Researcher: The target is a DUF2195 family protein from the Brucella/Ochrobactrum group: MFRLIYGVVLTASFCGVAGAEDVGGVVFENKLAECVTVTGESAVLKANAITVKTHFRLNRPIGDCGCFSARAIYTSSVTIERVQEMLQQGIIPINKDAVKTLVLASEASLAGNRKINVQLTCARPT

The starting design is a 66-residue minibinder: QPKRSIKRRIFIRFIRRLVRYFKNQGNIRKARSLLSLIEIIEEDEEMDDEEIEELMEAFFQQILRQ

Here is the predicted structure of the unmutated complex.
């Protein structure tokens, strides 16, 4: 069902899915949606880490979305007792269509059965 | 192809040392997580040094937190 929201909302984040009890559910909060379309496959356990194979379709250079480079940062988090806990972070070059495996947690127990939110934003200028 | 940088090899070697360290301490969970990291880096041949550094830093912070 929620995959069918791809038209308008998919490139935007969709958090707080009511009644979702799925273990390892992943929700993308794509702040670069005007430039890149992000589609994640089902999260998998790779040895002890949680990963997600993620498809990036570049519609416009991410500089058009306010980025100062062709790099983005993703941050994964879970909400525990109303507090957001960061799990992983990584840099992704988004200068072409690509498939990347993102690390969402170094250990599955850190996420528990909770939904994992993955926020995609511009890499900070340094 | 980009020179598979000397840094990439150093990064992998460092992670493998940490795997051994945690195995020797009996901490199989952390060792297994670090093996996952090696596998992820090795499977993505296009991952550059900056990507690896950022990934390692975040991964280590989680591992060291307990």
């Amino acid at each position: 069902m929620f995959r069918l929201i791809y038209g308008v909302v998919l490139t935007a984040s969709f958090c707080g899915v009511a009644g979702a009890e799925d273990v390892g559910g992943v929700v993308f909060e794509n702040k670069l949606a005007e430039c890149v379309t992000v589609t994640g496959e089902s999260a998998v356990l790779k040895a002890n880490a949680i990963t997600v194979k993620t498809h990036f379709r570049l519609n416009r250079p991410i500089g058009d979305c306010g980025c100062f480079s062709a790099r983005a940062i993703y941050t994964s988090s879970v909400t525990i007792e109303r507090v957001q806990e960061m799990l992983q972070q990584g840099i992704i070059p988004i200068n072409k269509d690509a498939v990347k495996t993102l690390v969402l947690a170094s250990e599955a127990s850190l996420a528990g059965n909770r939904k994992i939110n993955v926020q995609l934003t511009c890499a900070r200028p340094t | 192809q980009p020179k598979r940088s000397i840094k990439r090899r150093i990064f992998i070697r460092f992670i493998r040392r940490l795997v051994r360290y945690f195995k020797n301490q009996g901490n199989i969970r952390k060792a297994r997580s670090l093996l996952s990291l090696i596998e992820i880096i090795e499977e993505d041949e296009e991952m550059d040094d900056e990507e690896i550094e950022e990934l390692m830093e975040a991964f280590f912070q989680q591992i060291l937190r307990q």

How does it sit?

Modeller: Every structure and binding outcome here is a computer prediction, not a measurement. The binder's second helix lies against the target's Lys46, Asn48 and Glu107. Its third helix crosses the target's strands around Gln88 to Pro93 and Val103. Acidic binder residues in and beside the connecting loop pair with the target's Lys46, Arg71 and Lys100.

Researcher: Suppose the binder had aspartate in place of Glu51 and valine in place of Phe59. What would happen to binding?

Modeller: It would likely weaken greatly, with no reliable placement on the target. In the third helix, Glu51 pairs with the target's Lys100, while Phe59 covers its Gln88, Val103 and Ser106. Both replacements are shorter and may fall short of those partners.

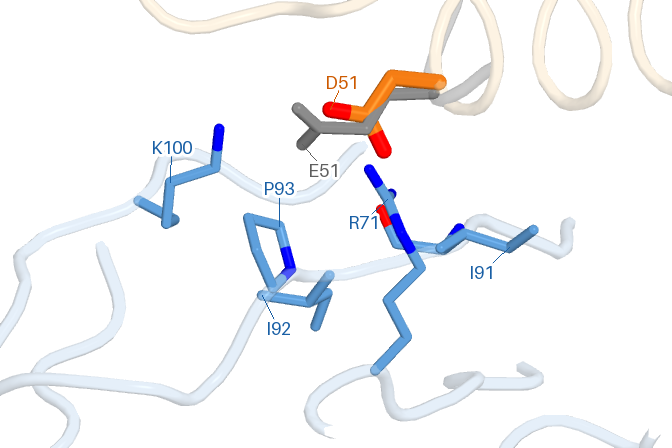
Aspartate in place of Glu51, overlaid on the earlier pose near the target's Pro93 and Lys100, with the old side chain gray, the new orange and target residues blue. Here and below, any dashes link polar atoms that lie close in one sampled model; a bond that most other predictions lack is treated as absent in the text.

Researcher: Is binding preserved with leucine in place of Ile40 and methionine in place of Leu55?

Modeller: No, predicted binding is reduced. Position 40 still meets the target's Lys46, Thr51 and Val103, and position 55 still meets Val103. The unchanged contacts leave the drop unexplained.

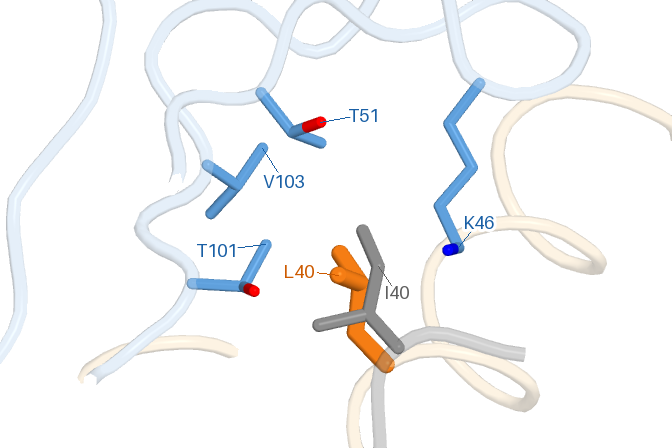
Leucine in place of Ile40, with the target's Lys46, Thr51 and Val103.

Researcher: Consider arginine in place of Glu43. Does it raise, lower or preserve binding?

Modeller: It lowers predicted binding sharply, leaving no dependable pose. Glu43, in the second helix, forms a salt bridge with the target's Lys46. Arginine presumably turns that attraction into repulsion.

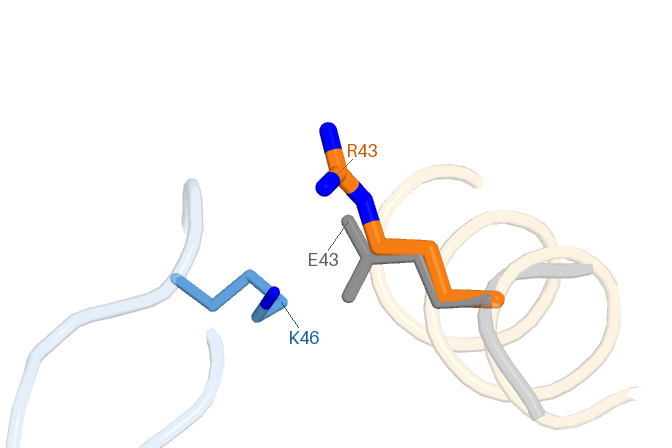
Arginine in place of Glu43, overlaid on the earlier pose beside the target's Lys46.

Researcher: Suppose we had arginine in place of Glu46 and valine in place of Ile63?

Modeller: Binding would probably fall steeply, and the docking becomes uncertain. The binder's Glu46, in the loop, only grazes the target's Lys96, as Ile63 does its Ser106. Such light contacts explain little, though added positive charge near the lysine may hurt.

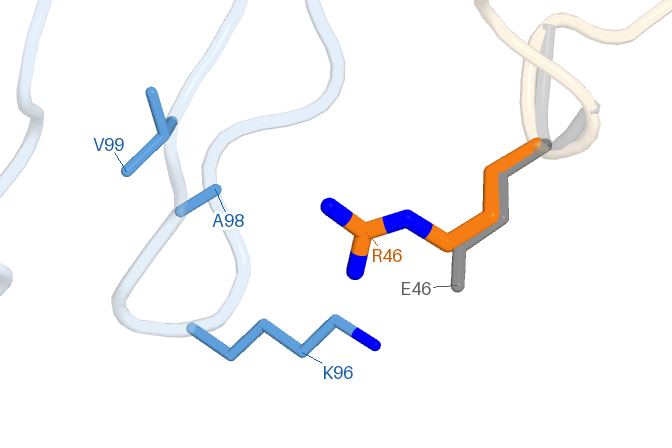
Arginine in place of Glu46, overlaid on the earlier pose near the target's Lys96, Ala98 and Val99.

Researcher: Does binding survive arginine in place of Ser33 and serine in place of Ile63?

Modeller: It is predicted to be much weaker, with no settled pose. Ser33, in the second helix, hydrogen-bonds to the target's Asn48 and Ser106 backbone. Arginine may be too large there, but the second edit clouds the cause.

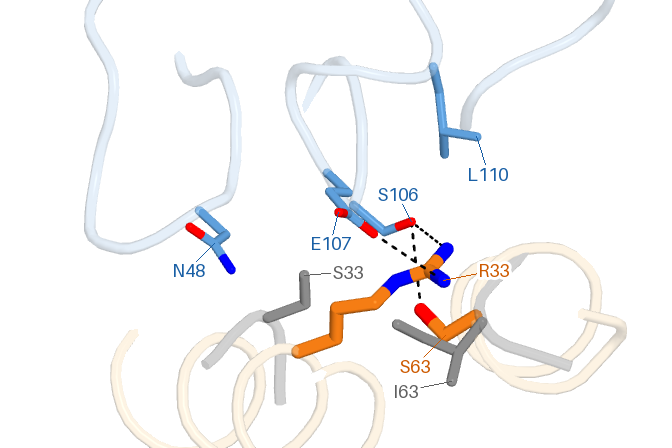
Arginine in place of Ser33 and serine in place of Ile63, with the target's Asn48, Ser106 and Glu107.

Researcher: Consider arginine in place of Ser33 again, now with methionine in place of Leu55.

Modeller: Expected binding again drops heavily, without a trustworthy pose. The shared arginine is the natural suspect, although methionine, at the contact with the target's Val103, also appears in an earlier weaker variant.

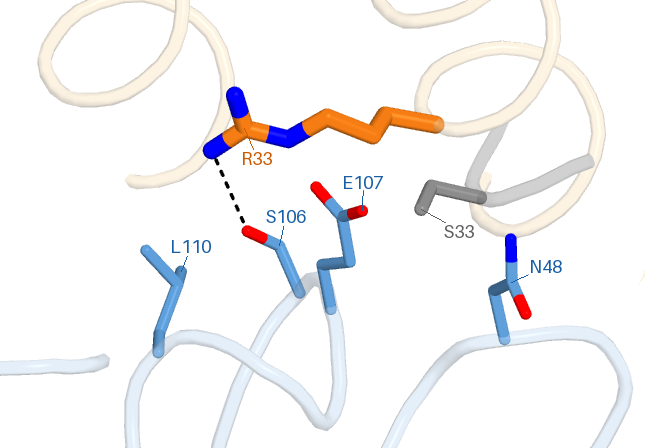
Arginine in place of Ser33, with the target's Asn48, Ser106 and Glu107.

Researcher: What would lysine in place of Glu39 and glutamate in place of Asp48 do?

Modeller: Binding would likely be far weaker, with no clear docking. Glu39 rests on the target's Lys46, where another lysine could be repelled. Lengthening the binder's Asp48 might also disturb its salt bridge to the target's Arg71.

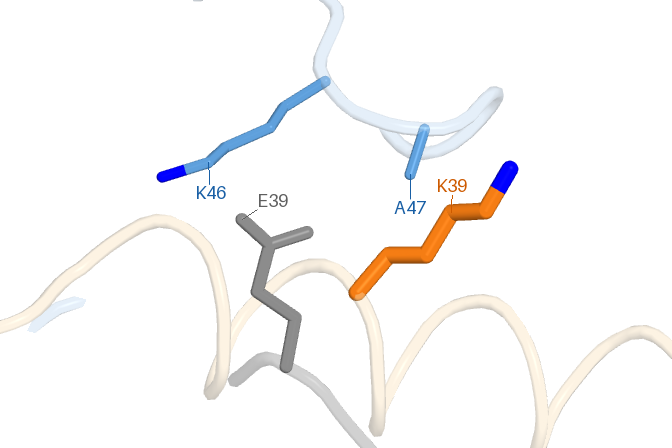
Lysine in place of Glu39, with the target's Lys46 and Ala47.

Researcher: Is binding preserved with glutamine in place of Ser33?

Modeller: Preserved and improved, by prediction, so this becomes the working design. Glutamine gives up serine's bond to the target's Asn48, but hydrogen-bonds to and lies against its Ser106 and Glu107. Its reach and neutral amide seem to suit that loop. The gain comes despite some lost contacts along the second helix.

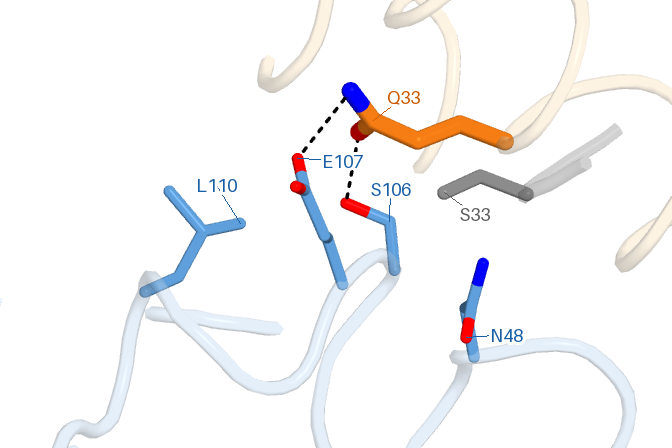
Glutamine in place of Ser33, with the target's Asn48, Ser106 and Glu107.

Researcher: Consider aspartate in place of Glu43 and glutamate in place of Asp44.

Modeller: They lower predicted binding greatly. Asp43 keeps the salt bridge to the target's Lys46 but no longer nestles against it. Glu44 trades the bridge to the target's Lys100 for a hydrogen bond with its Thr101. That lost charge pair may be the cost.

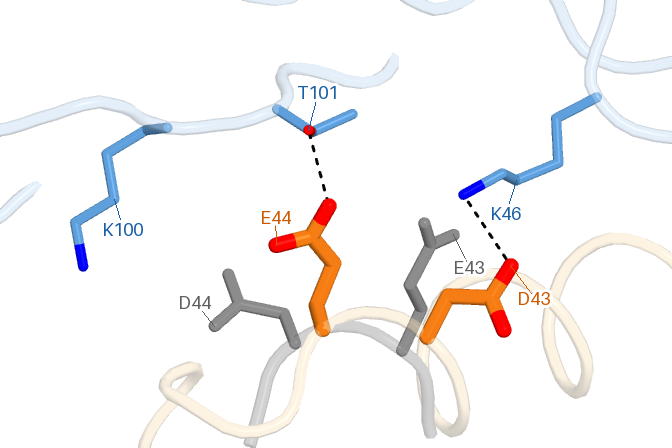
Aspartate in place of Glu43 and glutamate in place of Asp44, with the target's Lys46, Lys100 and Thr101.

Researcher: Suppose asparagine in place of Ala58 and alanine in place of Gln66 were introduced?

Modeller: Binding would probably weaken badly, and the pose becomes unreliable. Ala58 sits against the target's Gln89, perhaps with little room for more. The terminal Gln66 only brushes the target's Ser106, Glu107 and Leu110.

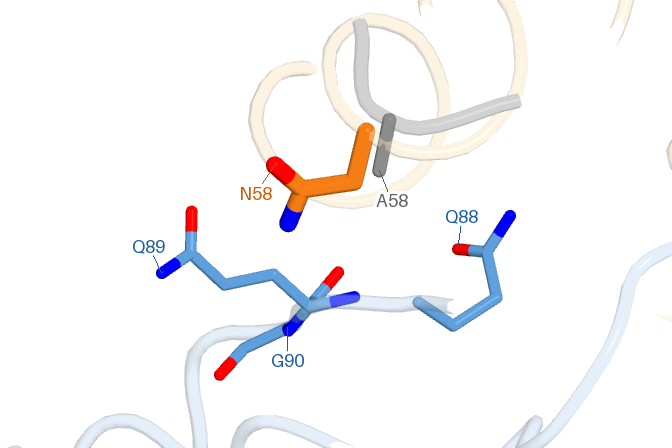
Asparagine in place of Ala58, overlaid on the earlier pose near the target's Gln88, Gln89 and Gly90.

Researcher: Does binding hold with asparagine in place of Gln33 and phenylalanine in place of Arg65?

Modeller: No, modelled binding is much reduced. The shorter Asn33 bonds to the target's Asn48 and Glu107 but leaves its Ser106. Phe65, late in the third helix, loses arginine's salt bridge to the target's Glu85 and finds no lasting partner. Either loss could matter.

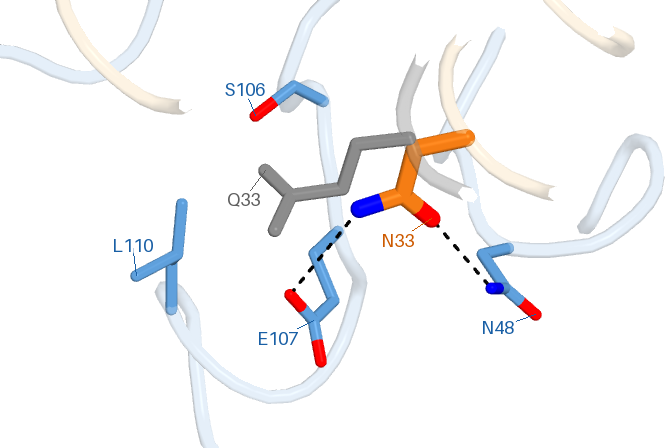
Asparagine in place of Gln33, with the target's Asn48, Ser106 and Glu107.

Researcher: Consider alanine in place of Asp48 and lysine in place of Glu54.

Modeller: Predicted binding falls a long way. Ala48 loses the salt bridge to the target's Arg71. Lys54, in the third helix, still lies on the target's Gly90 and Ile91 and adds a hydrogen bond to its Gln89. That apparently cannot offset removing two acids from this face.

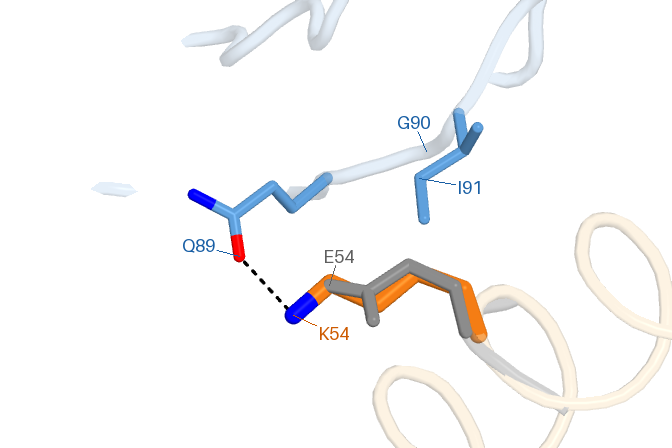
Lysine in place of Glu54, with the target's Gln89, Gly90 and Ile91.

Researcher: What would happen with tyrosine in place of Arg29 and glutamate in place of Asp44?

Modeller: Binding would likely weaken severely, with no convincing pose. Tyrosine cannot reproduce Arg29's salt bridge from the second helix to the target's Glu107, and Glu44 may again miss the target's Lys100.

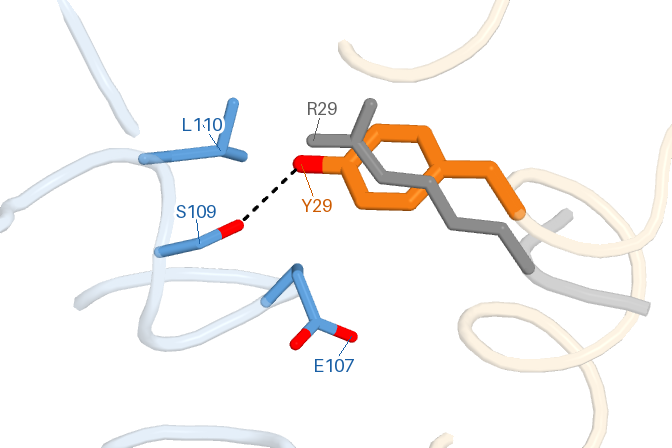
Tyrosine in place of Arg29, with the target's Glu107, Ser109 and Leu110.

Researcher: Is binding preserved with serine in place of Glu57 and alanine in place of Gln61?

Modeller: It is predicted to improve, and both edits join the working design. Neither third-helix position touches the target consistently, before or after, so contacts do not explain the gain.

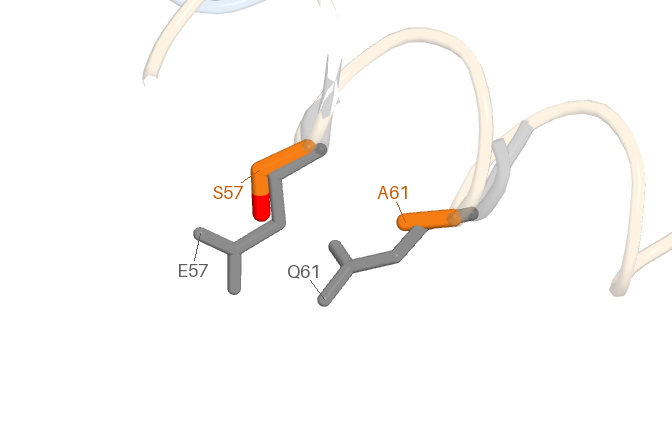
Alanine in place of Gln61 and serine in place of Glu57, with no target residue close enough to draw.

Researcher: Consider leucine in place of Ile40 and arginine in place of Glu54.

Modeller: They cut expected binding drastically, and no firm pose emerges. Leucine reshapes the contact with the target's Lys46 and Val103, while arginine brings positive charge onto its Gly90 and Ile91, near its Arg71. Both echo earlier weaker variants, but neither is tested alone.

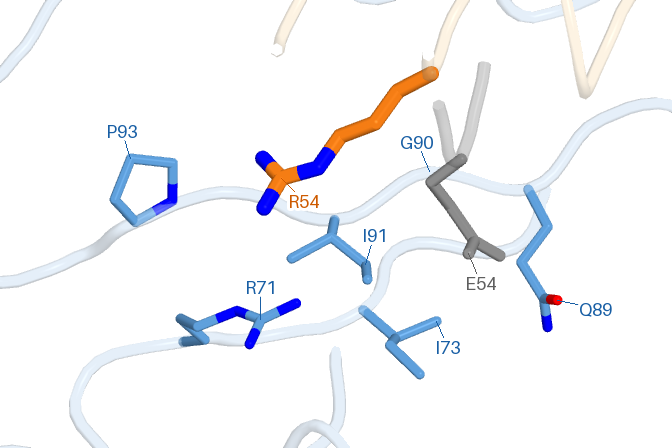
Arginine in place of Glu54, with the target's Arg71, Gly90 and Ile91.

Researcher: Suppose we had aspartate in place of Glu43 and valine in place of Gln62?

Modeller: Binding would likely improve, and both edits are kept. Asp43 retains both the salt bridge and close contact with the target's Lys46. Gln62 rests on the target's Leu110, whereas Val62 only skims it and the target's Leu87, Gln88 and Ser106. The source of the gain is unclear, but Asp43 is evidently tolerated, which casts more suspicion on Glu44 in their earlier pairing.

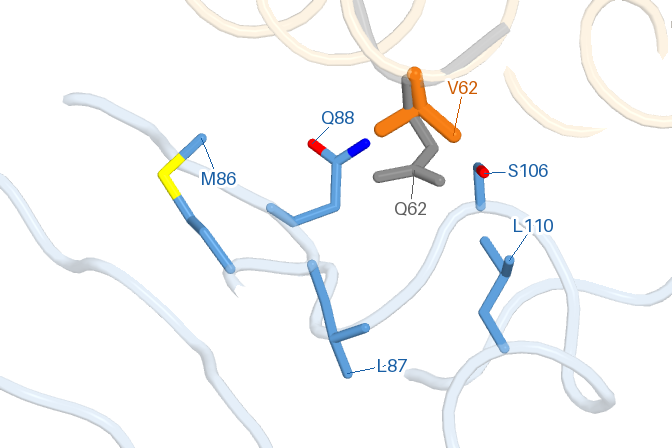
Valine in place of Gln62, with the target's Leu87, Gln88, Ser106 and Leu110.

Researcher: Which design is best overall?

Modeller: This last one, carrying Gln33, Asp43, Ser57, Ala61 and Val62. It has a confidently modelled interface and is predicted to bind far better than the start: QPKRSIKRRIFIRFIRRLVRYFKNQGNIRKARQLLSLIEIIEDDEEMDDEEIEELMSAFFAVILRQ

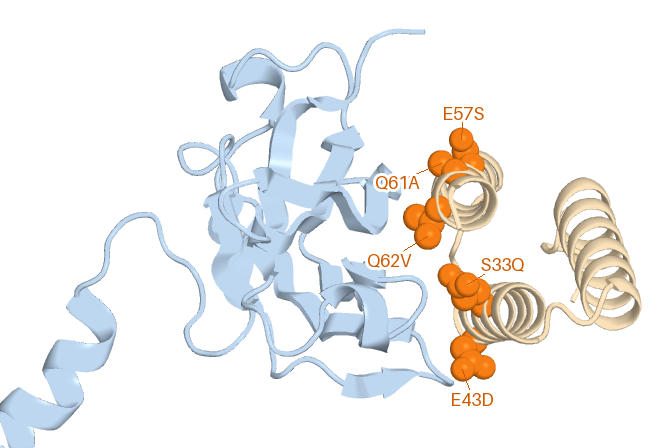
The final complex, with the target pale blue, the binder pale orange and side chains that differ from the start as orange spheres.

Researcher: What does this target want from a binder?

Modeller: The predictions favor acids at binder positions 43, 44, 48, 50 and 51, facing the target's Lys46, Arg71 and Lys100. Position 43 accepts either acid, while 44 seems to prefer aspartate. They favor Gln33 and Arg29 against the target's Ser106 and Glu107 loop. They also support keeping Ile40, Leu55 and Phe59 around the target's Val103, and a small Ala58 against its Gln89.

They disfavor positive charge at binder positions 39, 43, 46 and 54, arginine at 33, and reshaping the hydrophobic contacts. Most of this rests on paired edits. The firmest single lessons are to favor glutamine over serine at 33 and to avoid arginine at 43.